User: Here is an 87-residue minibinder for a SKP1-like protein from Pentapetalae. How does it sit on its target?

Target: MMSTSSSSKKIVLKRRDGETFEIDEITALESQTIKFMIEDECADNVIPVPFTSSTISKIIEYCKKHAELSNKDDNDDDKAVEDLKSFDTEFVKLDIDIIQDILLAANFLNIKKLIDLMYQSIADRLKGKTPEEIREILNIKNDLSPEEEEEARKENAWDFK

Starting binder: EKKKEKKMIKEAKKWMREAIDSAFDSEDSDDDDDDKDEELIKALVKALIKFREQFRESGNDDKESYKVFQKLLLFFIEGFADFFKKQ

Structure prediction before any mutation:
């Protein structure tokens, strides 16, 4: 069962639904925003994180795992790296709408590693795909007629270079 | 009028340009060509997701906005497909 041998300090967060919850300080330090509040001694009050419980749960899951492996496995680098890679691989198996919700919250909390992971997972899914496959991955219907597509190509010339 | 459509297109192109500029203007281009391609892909994905987010927030009650989204998404998707073909 839960032993309270670790961090003595909890950070209290409040979700969009008004429910509060606690996380360990070490977990909260994955957020640069909360880290600054802790360093400025402004983290004693309830910190609002105005996102849904499902989004917050995914973010806390990520932060707990990364905090644990960063701090404990400095003697077994190959094992720790492999464990973290395996966690990230499974973590990103999410619907694109959920990933977008996580990105909004991760930007709010300034969790750079999570932001990068989310964008990389999307990039990986889109690599090598046809336009039709990309639409399916992004849950986007193509309601343009062939005439509208041709007009759009003329109006929105690709200036990628 | 069509002012809202033009504003949305302008905003989407701004985000795309900023994403591309960020990928090529990271403080110096290191010597790694693979990193440059990955940064460009991430920048384009960031622009795409940001545009998708703004479209979801700006409302689904305007057919002209939805068509603007479709036209710009065609542009992004075909660019992605062409880029990956060169791999």
């Amino acid at each position: 069962m839960m032993s309270t041998s670790s961090s003595s300090k909890k950070i209290v967060l409040k979700r969009r639904d008004g429910e509060t919850f606690e996380i360990d300080e070490i977990t909260a330090l994955e957020s640069q925003t909360i880290k600054f509040m802790i360093e400025d001694e402004c983290a004693d009050n309830v910190i609002p994180v105005p996102f849904t419980s499902s989004t917050i749960s995914k973010i806390i899951e990520y932060c707990k795992k990364h905090a644990e492996l960063s701090n404990k496995d400095d003697n077994d680098d190959d094992k720790a790296v492999e464990d973290l890679k395996s966690f990230d691989t499974e973590f990103v198996k999410l619907d694109i709408d959920i990933i977008q919700d996580i990105l909004l919250a991760a930007n709010f909390l300034n969790i750079k590693k999570l932001i990068d992971l989310m964008y990389q997972s999307i990039a990986d899914r889109l690599k090598g795909k046809t336009p039709e496959e990309i639409r399916e991955i992004l849950n986007i219907k193509n309601d343009l007629s062939p005439e509208e597509e041709e007009e759009a190509r003329k109006e929105n010339a690709w200036d990628f270079k | 009028e069509k002012k809202k459509e033009k504003k949305m297109i302008k905003e989407a192109k701004k985000w795309m340009r900023e994403a591309i500029d960020s990928a090529f203007d990271s403080e110096d281009s290191d010597d790694d060509d693979d990193d440059k391609d990955e940064e460009l892909i991430k920048a384009l994905v960031k622009a795409l997701i940001k545009f998708r987010e703004q479209f979801r927030e700006s409302g689904n009650d305007d057919k002209e906005s939805y068509k603007v989204f479709q036209k710009l998404l065609l542009f992004f998707i075909e660019g992605f497909a062409d880029f990956f073909k060169k791999q």

Model: It uses three helices; residues numbered above 87 here are the target's, and the rest are the binder's. Helix 2 lays I41, V45 and I49 against the patch formed by Y119, I122 and A123, while R52 reaches D97 and Q100. Helix 3 sets I77 against P131, I134 and R135, follows the I140 to L144 loop, and forms salt bridges from K67 to E148 and E78 to R153. Helix 1 meets W158 and F160. All structures and binding effects described are model predictions, not experimental results.

User: What happens with I20->F and F84->N?

Model: Predicted binding is unchanged. On helix 1, F20 adds W158 to the existing F160 contact. On helix 3, N84 only grazes the L126 to K129 stretch, where the old ring rests on K127. A gain and a loss may cancel. The starting design remains the parent, the best design so far, on which each step builds.

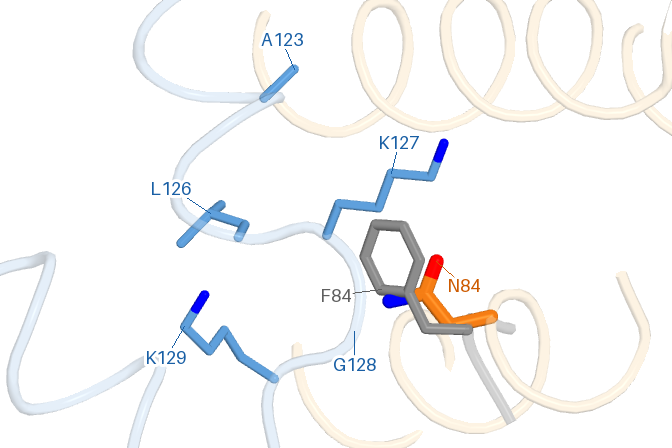
F84->N near target L126, K127 and G128, with the old side chain gray, the new one orange and target residues blue. Dashes in these pictures mark polar contacts in a single prediction; the description keeps to bonds found in a majority of the models.

User: And I20->R with L74->E?

Model: The pair is predicted to be harmless, but is not kept. R20 still lies against F160 and hydrogen-bonds to the D159 backbone. E74 gains a salt bridge to R135 but sits near the like charge of E149, the leucine's packing partner, which may offset the attraction.

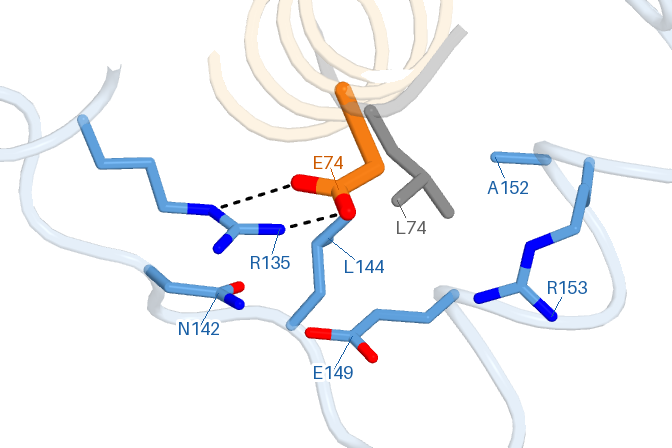
L74->E near target R135, L144 and E149.

User: What about E53->P, F75->L and F76->Y?

Model: This step is a predicted loss and is dropped. In the parent, E53 touches L104, F75 covers N156, A157 and W158, and F76 has no stable contact. The variant cannot be placed reliably, so its contacts are unknown. Proline may disrupt helix 2, though no substitution is isolated.

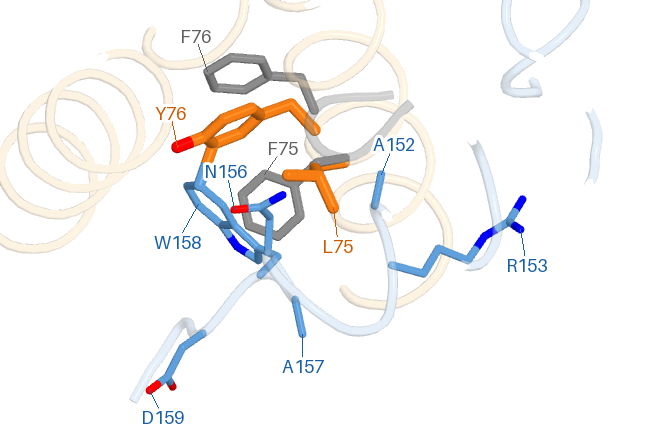
F75->L and F76->Y near target N156, A157 and W158.

User: How do K71->D and I77->V fare?

Model: Predicted binding is reduced, so the parent stays. K71 lies along L144 and A152, and I77 fits against P131, I134 and R135. The variant's placement is uncertain, but both side chains become shorter, and aspartate may suit this acidic stretch of the target poorly.

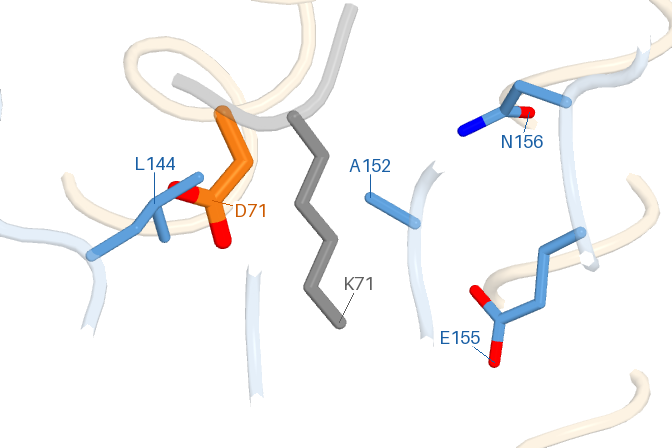
K71->D, laid onto the parent's pose, near target L144, A152 and E155.

User: What do E38->N, K46->R, E53->R and F80->I do?

Model: Together they improve predicted binding and become the new parent. N38 hydrogen-bonds to Q120, where E38 has no lasting partner. R46 and R53 retain the contacts with Y119 and L104, while I80 only brushes I134 and W158. Elsewhere, K42 gains a salt bridge to D116 and R56 loses one to D101. Removing two negative charges from helix 2 may suit the nearby acidic target residues, but the credit belongs to the set.

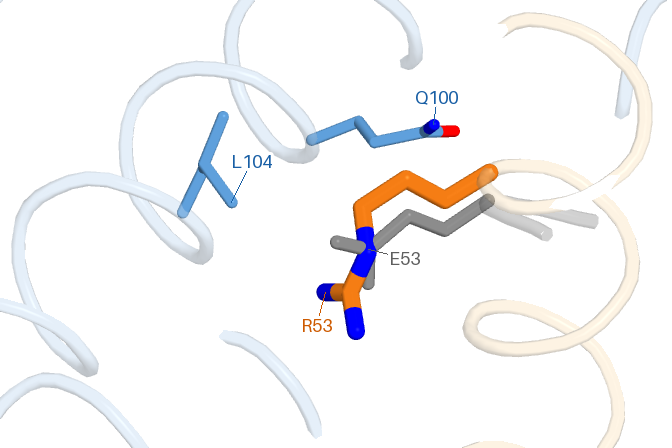
E53->R near target Q100 and L104.

User: What comes of R52->P, F69->L, Q70->V and L73->Y?

Model: A large predicted loss, and all are discarded. In the parent, R52 bonds to D97, Q100 and the L138 backbone, Q70 bonds to the K141 backbone, and F69 and L73 press on I140. No dependable arrangement emerges for the variant. Proline and valine cannot make those side-chain bonds, and proline may also distort the helix.

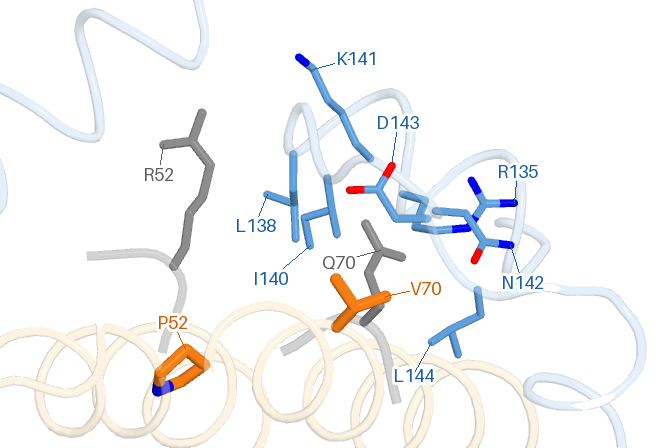
Q70->V and R52->P near target L138, I140 and K141.

User: And K13->H, I20->A, Y66->F and I77->K?

Model: This variant is far inferior by the score, so the parent stands. Its position on the target is unresolved. Placing a charge against the nonpolar P131 and I134 is a plausible cost of K77. However, A20 also offers less surface to F160, and F66 lacks the hydroxyl for bonding to D143. K13 has only glancing contacts to lose.

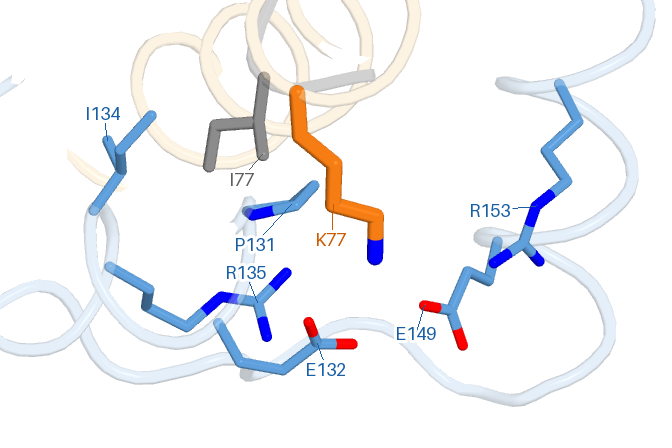
I77->K near target P131, I134 and R135.

User: How about R17->D, V45->T, R52->Y and F69->Y?

Model: Predicted binding holds level, and nothing is carried forward. T45, similar in shape to valine, keeps I122 and A123. D17 loses F160 and Y69 loses I140, while Y52 trades the arginine's polar bonds for packing against I140. That packing may compensate, but the contacts do not fully explain the tolerance.

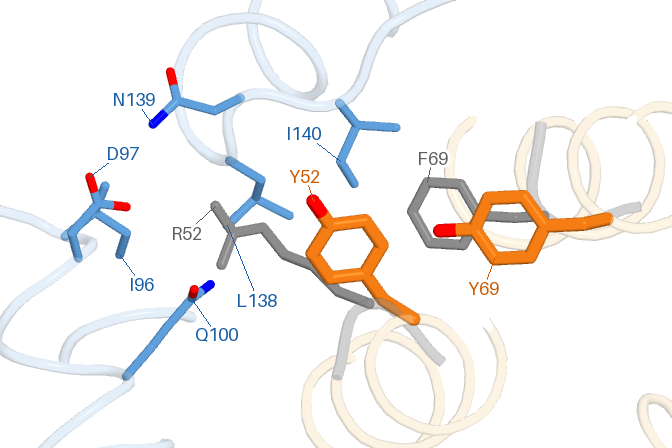
R52->Y and F69->Y near target D97, Q100 and I140.

User: What does F84->A do alone?

Model: It is predicted to be helpful and joins the parent. Alanine gives up the ring's contact with L126, keeps K127, and forms a backbone-to-backbone hydrogen bond with G128. I80 also settles against I134, and L48 against I140. The small side chain probably lets the end of helix 3 approach the target loop more closely.

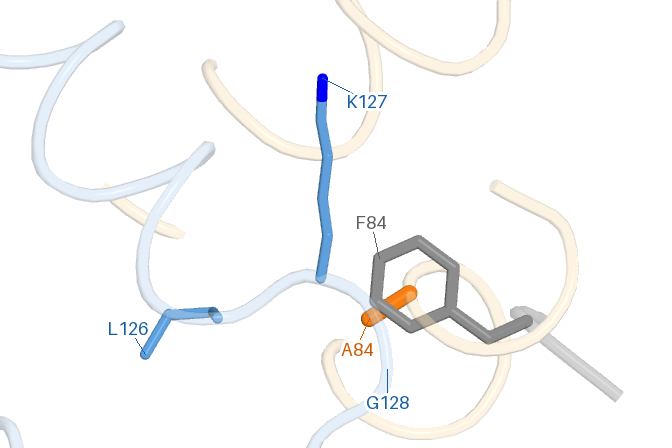
F84->A near target L126, K127 and G128.

User: What about V45->I, K67->Q and F75->L?

Model: They are neutral by the score and are not adopted. I45 extends beyond Y119 and I122 to A123 and L126. Q67 replaces the E148 salt bridge with a hydrogen bond, and L75 keeps N156 but loses W158. Extra packing on helix 2 may balance the losses on helix 3.

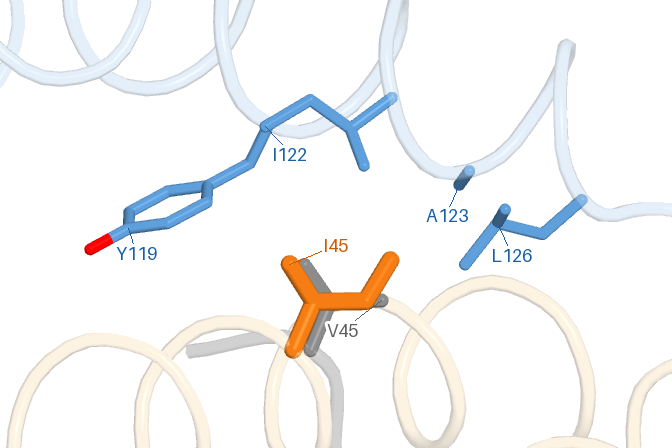
V45->I near target Y119, I122, A123 and L126.

User: And V45->I with Q70->S, A84->N and Q87->R?

Model: That combination is predicted to be harmful, leaving the parent in place. I45 makes the same wider contacts, which suggests the cost lies elsewhere. The short S70 loses glutamine's bonds to the K141 and D143 backbones. N84 bonds to the L126 backbone instead of G128, and R87, at the binder's tail, turns a packing contact with K127 into a meeting of like charges.

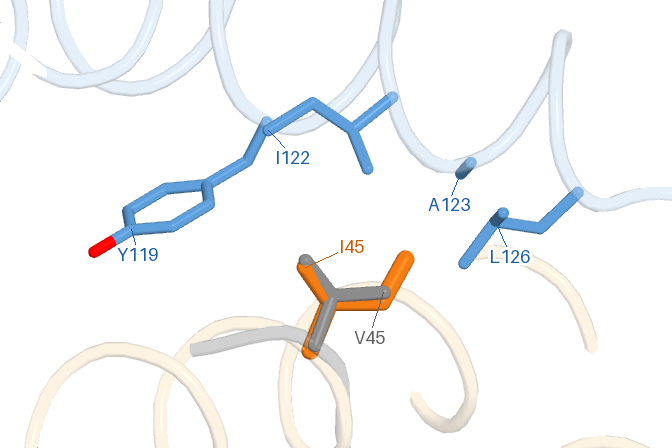
V45->I beside target Y119, I122, A123 and L126.

User: How do K67->T and F83->Y compare with the parent?

Model: They make no appreciable predicted difference and are left out. Position 83 touches F160 with either ring. T67 loses the E148 salt bridge and the bond to the D143 backbone, suggesting that these lysine contacts are dispensable.

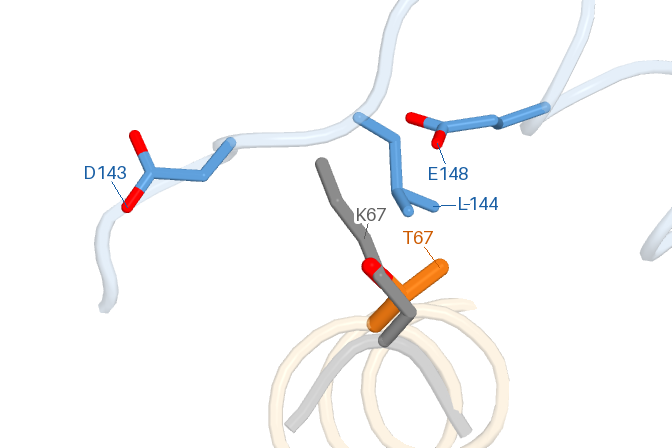
K67->T near target D143, L144 and E148.

User: What follows from I41->V and I49->F?

Model: A predicted gain, and both enter the parent. V41 keeps the contact with A123. Where I49 touches only Y119 in the outgoing parent, F49 reaches Q100, L103, Y119, I122 and L138. R52 gains a bond to Q100 and loses one to the L138 backbone. The ring probably fills a largely hydrophobic pocket better, although neither substitution is tested alone.

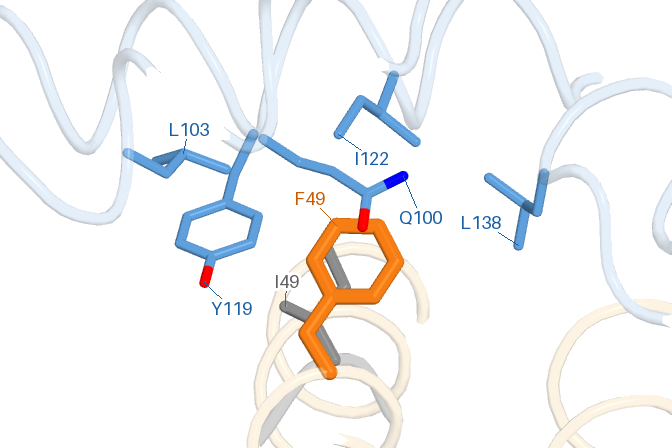
I49->F near target Q100, L103, Y119, I122 and L138.

User: What about I20->V, K42->L and K67->Q?

Model: The variant is inferior by the score and is set aside. V20 retains F160, and Q67 again hydrogen-bonds to E148. L42 keeps Y119 but loses the salt bridge to D116 and the hydrogen bond to Q120. Since positions 20 and 67 vary in neutral steps, losing K42 is the likeliest cause.

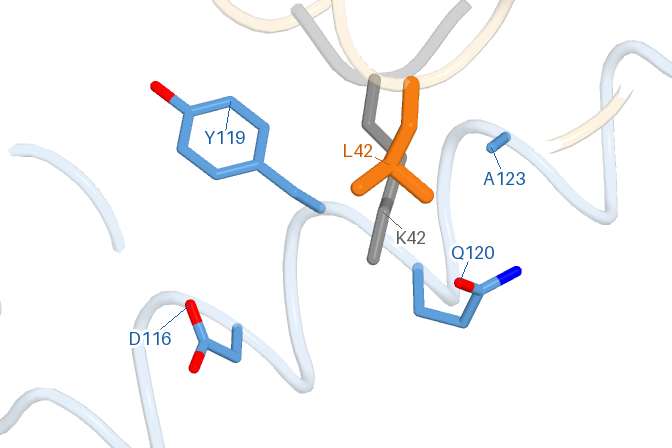
K42->L near target D116, Y119 and Q120.

User: And R46->F with Y66->R?

Model: These reduce predicted binding, so neither is kept. F46 lies against Y119 as the arginine does. R66 loses the tyrosine's packing and hydrogen bond with D143, despite its complementary charge, and Q70 also lets go of the D143 backbone. A looser hold on this loop may be responsible, as may the lost charge at 46.

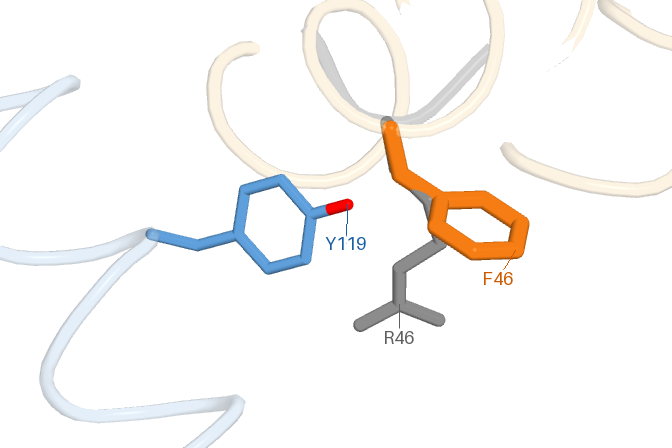
R46->F beside target Y119.

User: How do R52->T, K67->N and L74->D fare?

Model: They are predicted to be harmful and are rejected. T52 no longer reaches Q100, and N67 leaves D143 and E148. D74 swaps packing against E149 and R153 for a salt bridge to R135, while Q70 loses its backbone bonds. The new bridge apparently cannot make up for these losses.

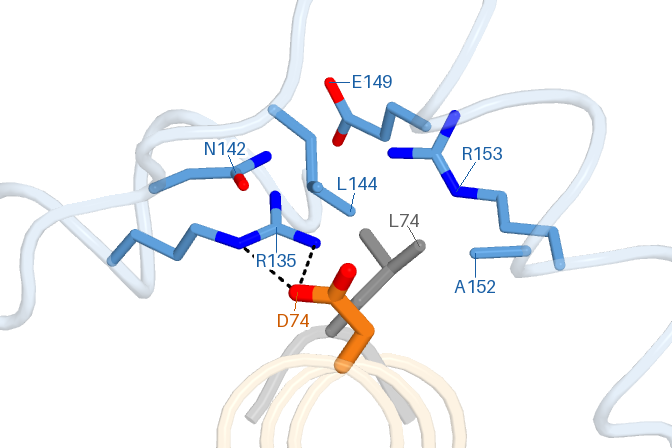
L74->D near target R135, E149 and R153.

User: What do L44->I, F75->Y and E78->D do?

Model: The variant is superior by the score and becomes the parent. Position 44 has no stable target contact either way, and Y75 rests on N156 and W158 as phenylalanine does. D78 keeps the R153 salt bridge while shedding packing against P131 and R153. These contacts do not explain the gain.

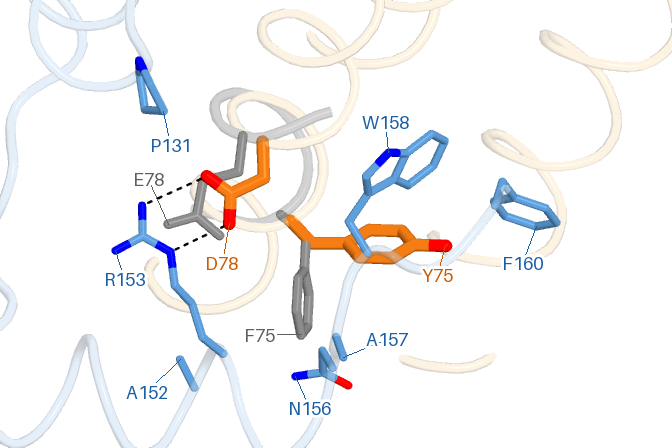
F75->Y and E78->D near target R153, N156 and W158.

User: And D61->T with G79->V?

Model: Predicted binding is unchanged, and the parent stays. Position 61, in a binder loop, engages the target with neither side chain. V79 meets F160 where glycine only skims W158, without evident benefit.

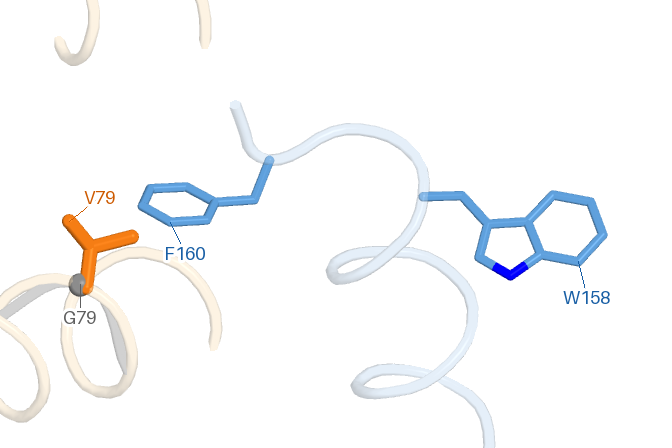
G79->V near target W158 and F160.

User: Which design is best overall?

Model: The best carries E38->N, I41->V, L44->I, K46->R, I49->F, E53->R, F75->Y, E78->D, F80->I and F84->A. Its predicted binding is greatly improved over the start, and its interface is modelled with confidence.

Final binder: EKKKEKKMIKEAKKWMREAIDSAFDSEDSDDDDDDKDNELVKAIVRALFKFRRQFRESGNDDKESYKVFQKLLLYFIDGIADFAKKQ

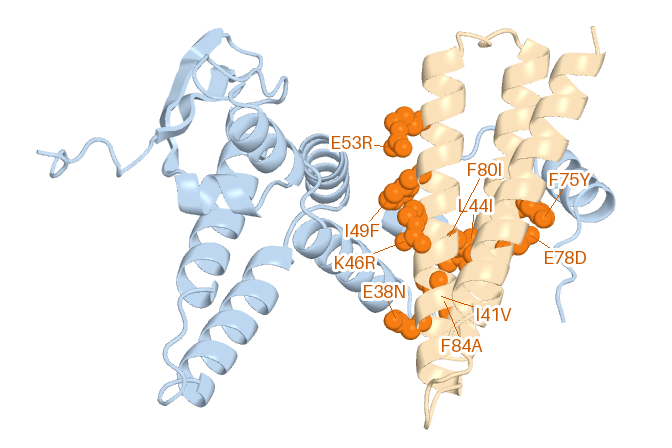
The final complex, with the target pale blue, the binder pale orange and side chains that differ from the start as orange spheres.

User: What does this target want from a binder?

Model: On helix 2, the predictions favor a hydrophobic center, with an aromatic F49 between L103, Y119 and I122 and compact side chains at 41 and 45. Around it they favor polar or positive residues, including N38 and K42 toward Q120, and arginines at 46 and 53.

On helix 3, they favor Y66 and Q70 hydrogen-bonding to the K141 to D143 loop, a nonpolar I77 against P131 and I134, a ring at 75 beside W158, and an acid at 78 facing R153. Small alanine at 84 is the only gain isolated to one substitution; the other preferences are inferred from combinations. Positions 20 and 67 appear tolerant.

The predictions disfavor variants that put proline in helix 2, place a charge at 77, make 71 acidic, or remove the polar contacts of 42, 66 and 70.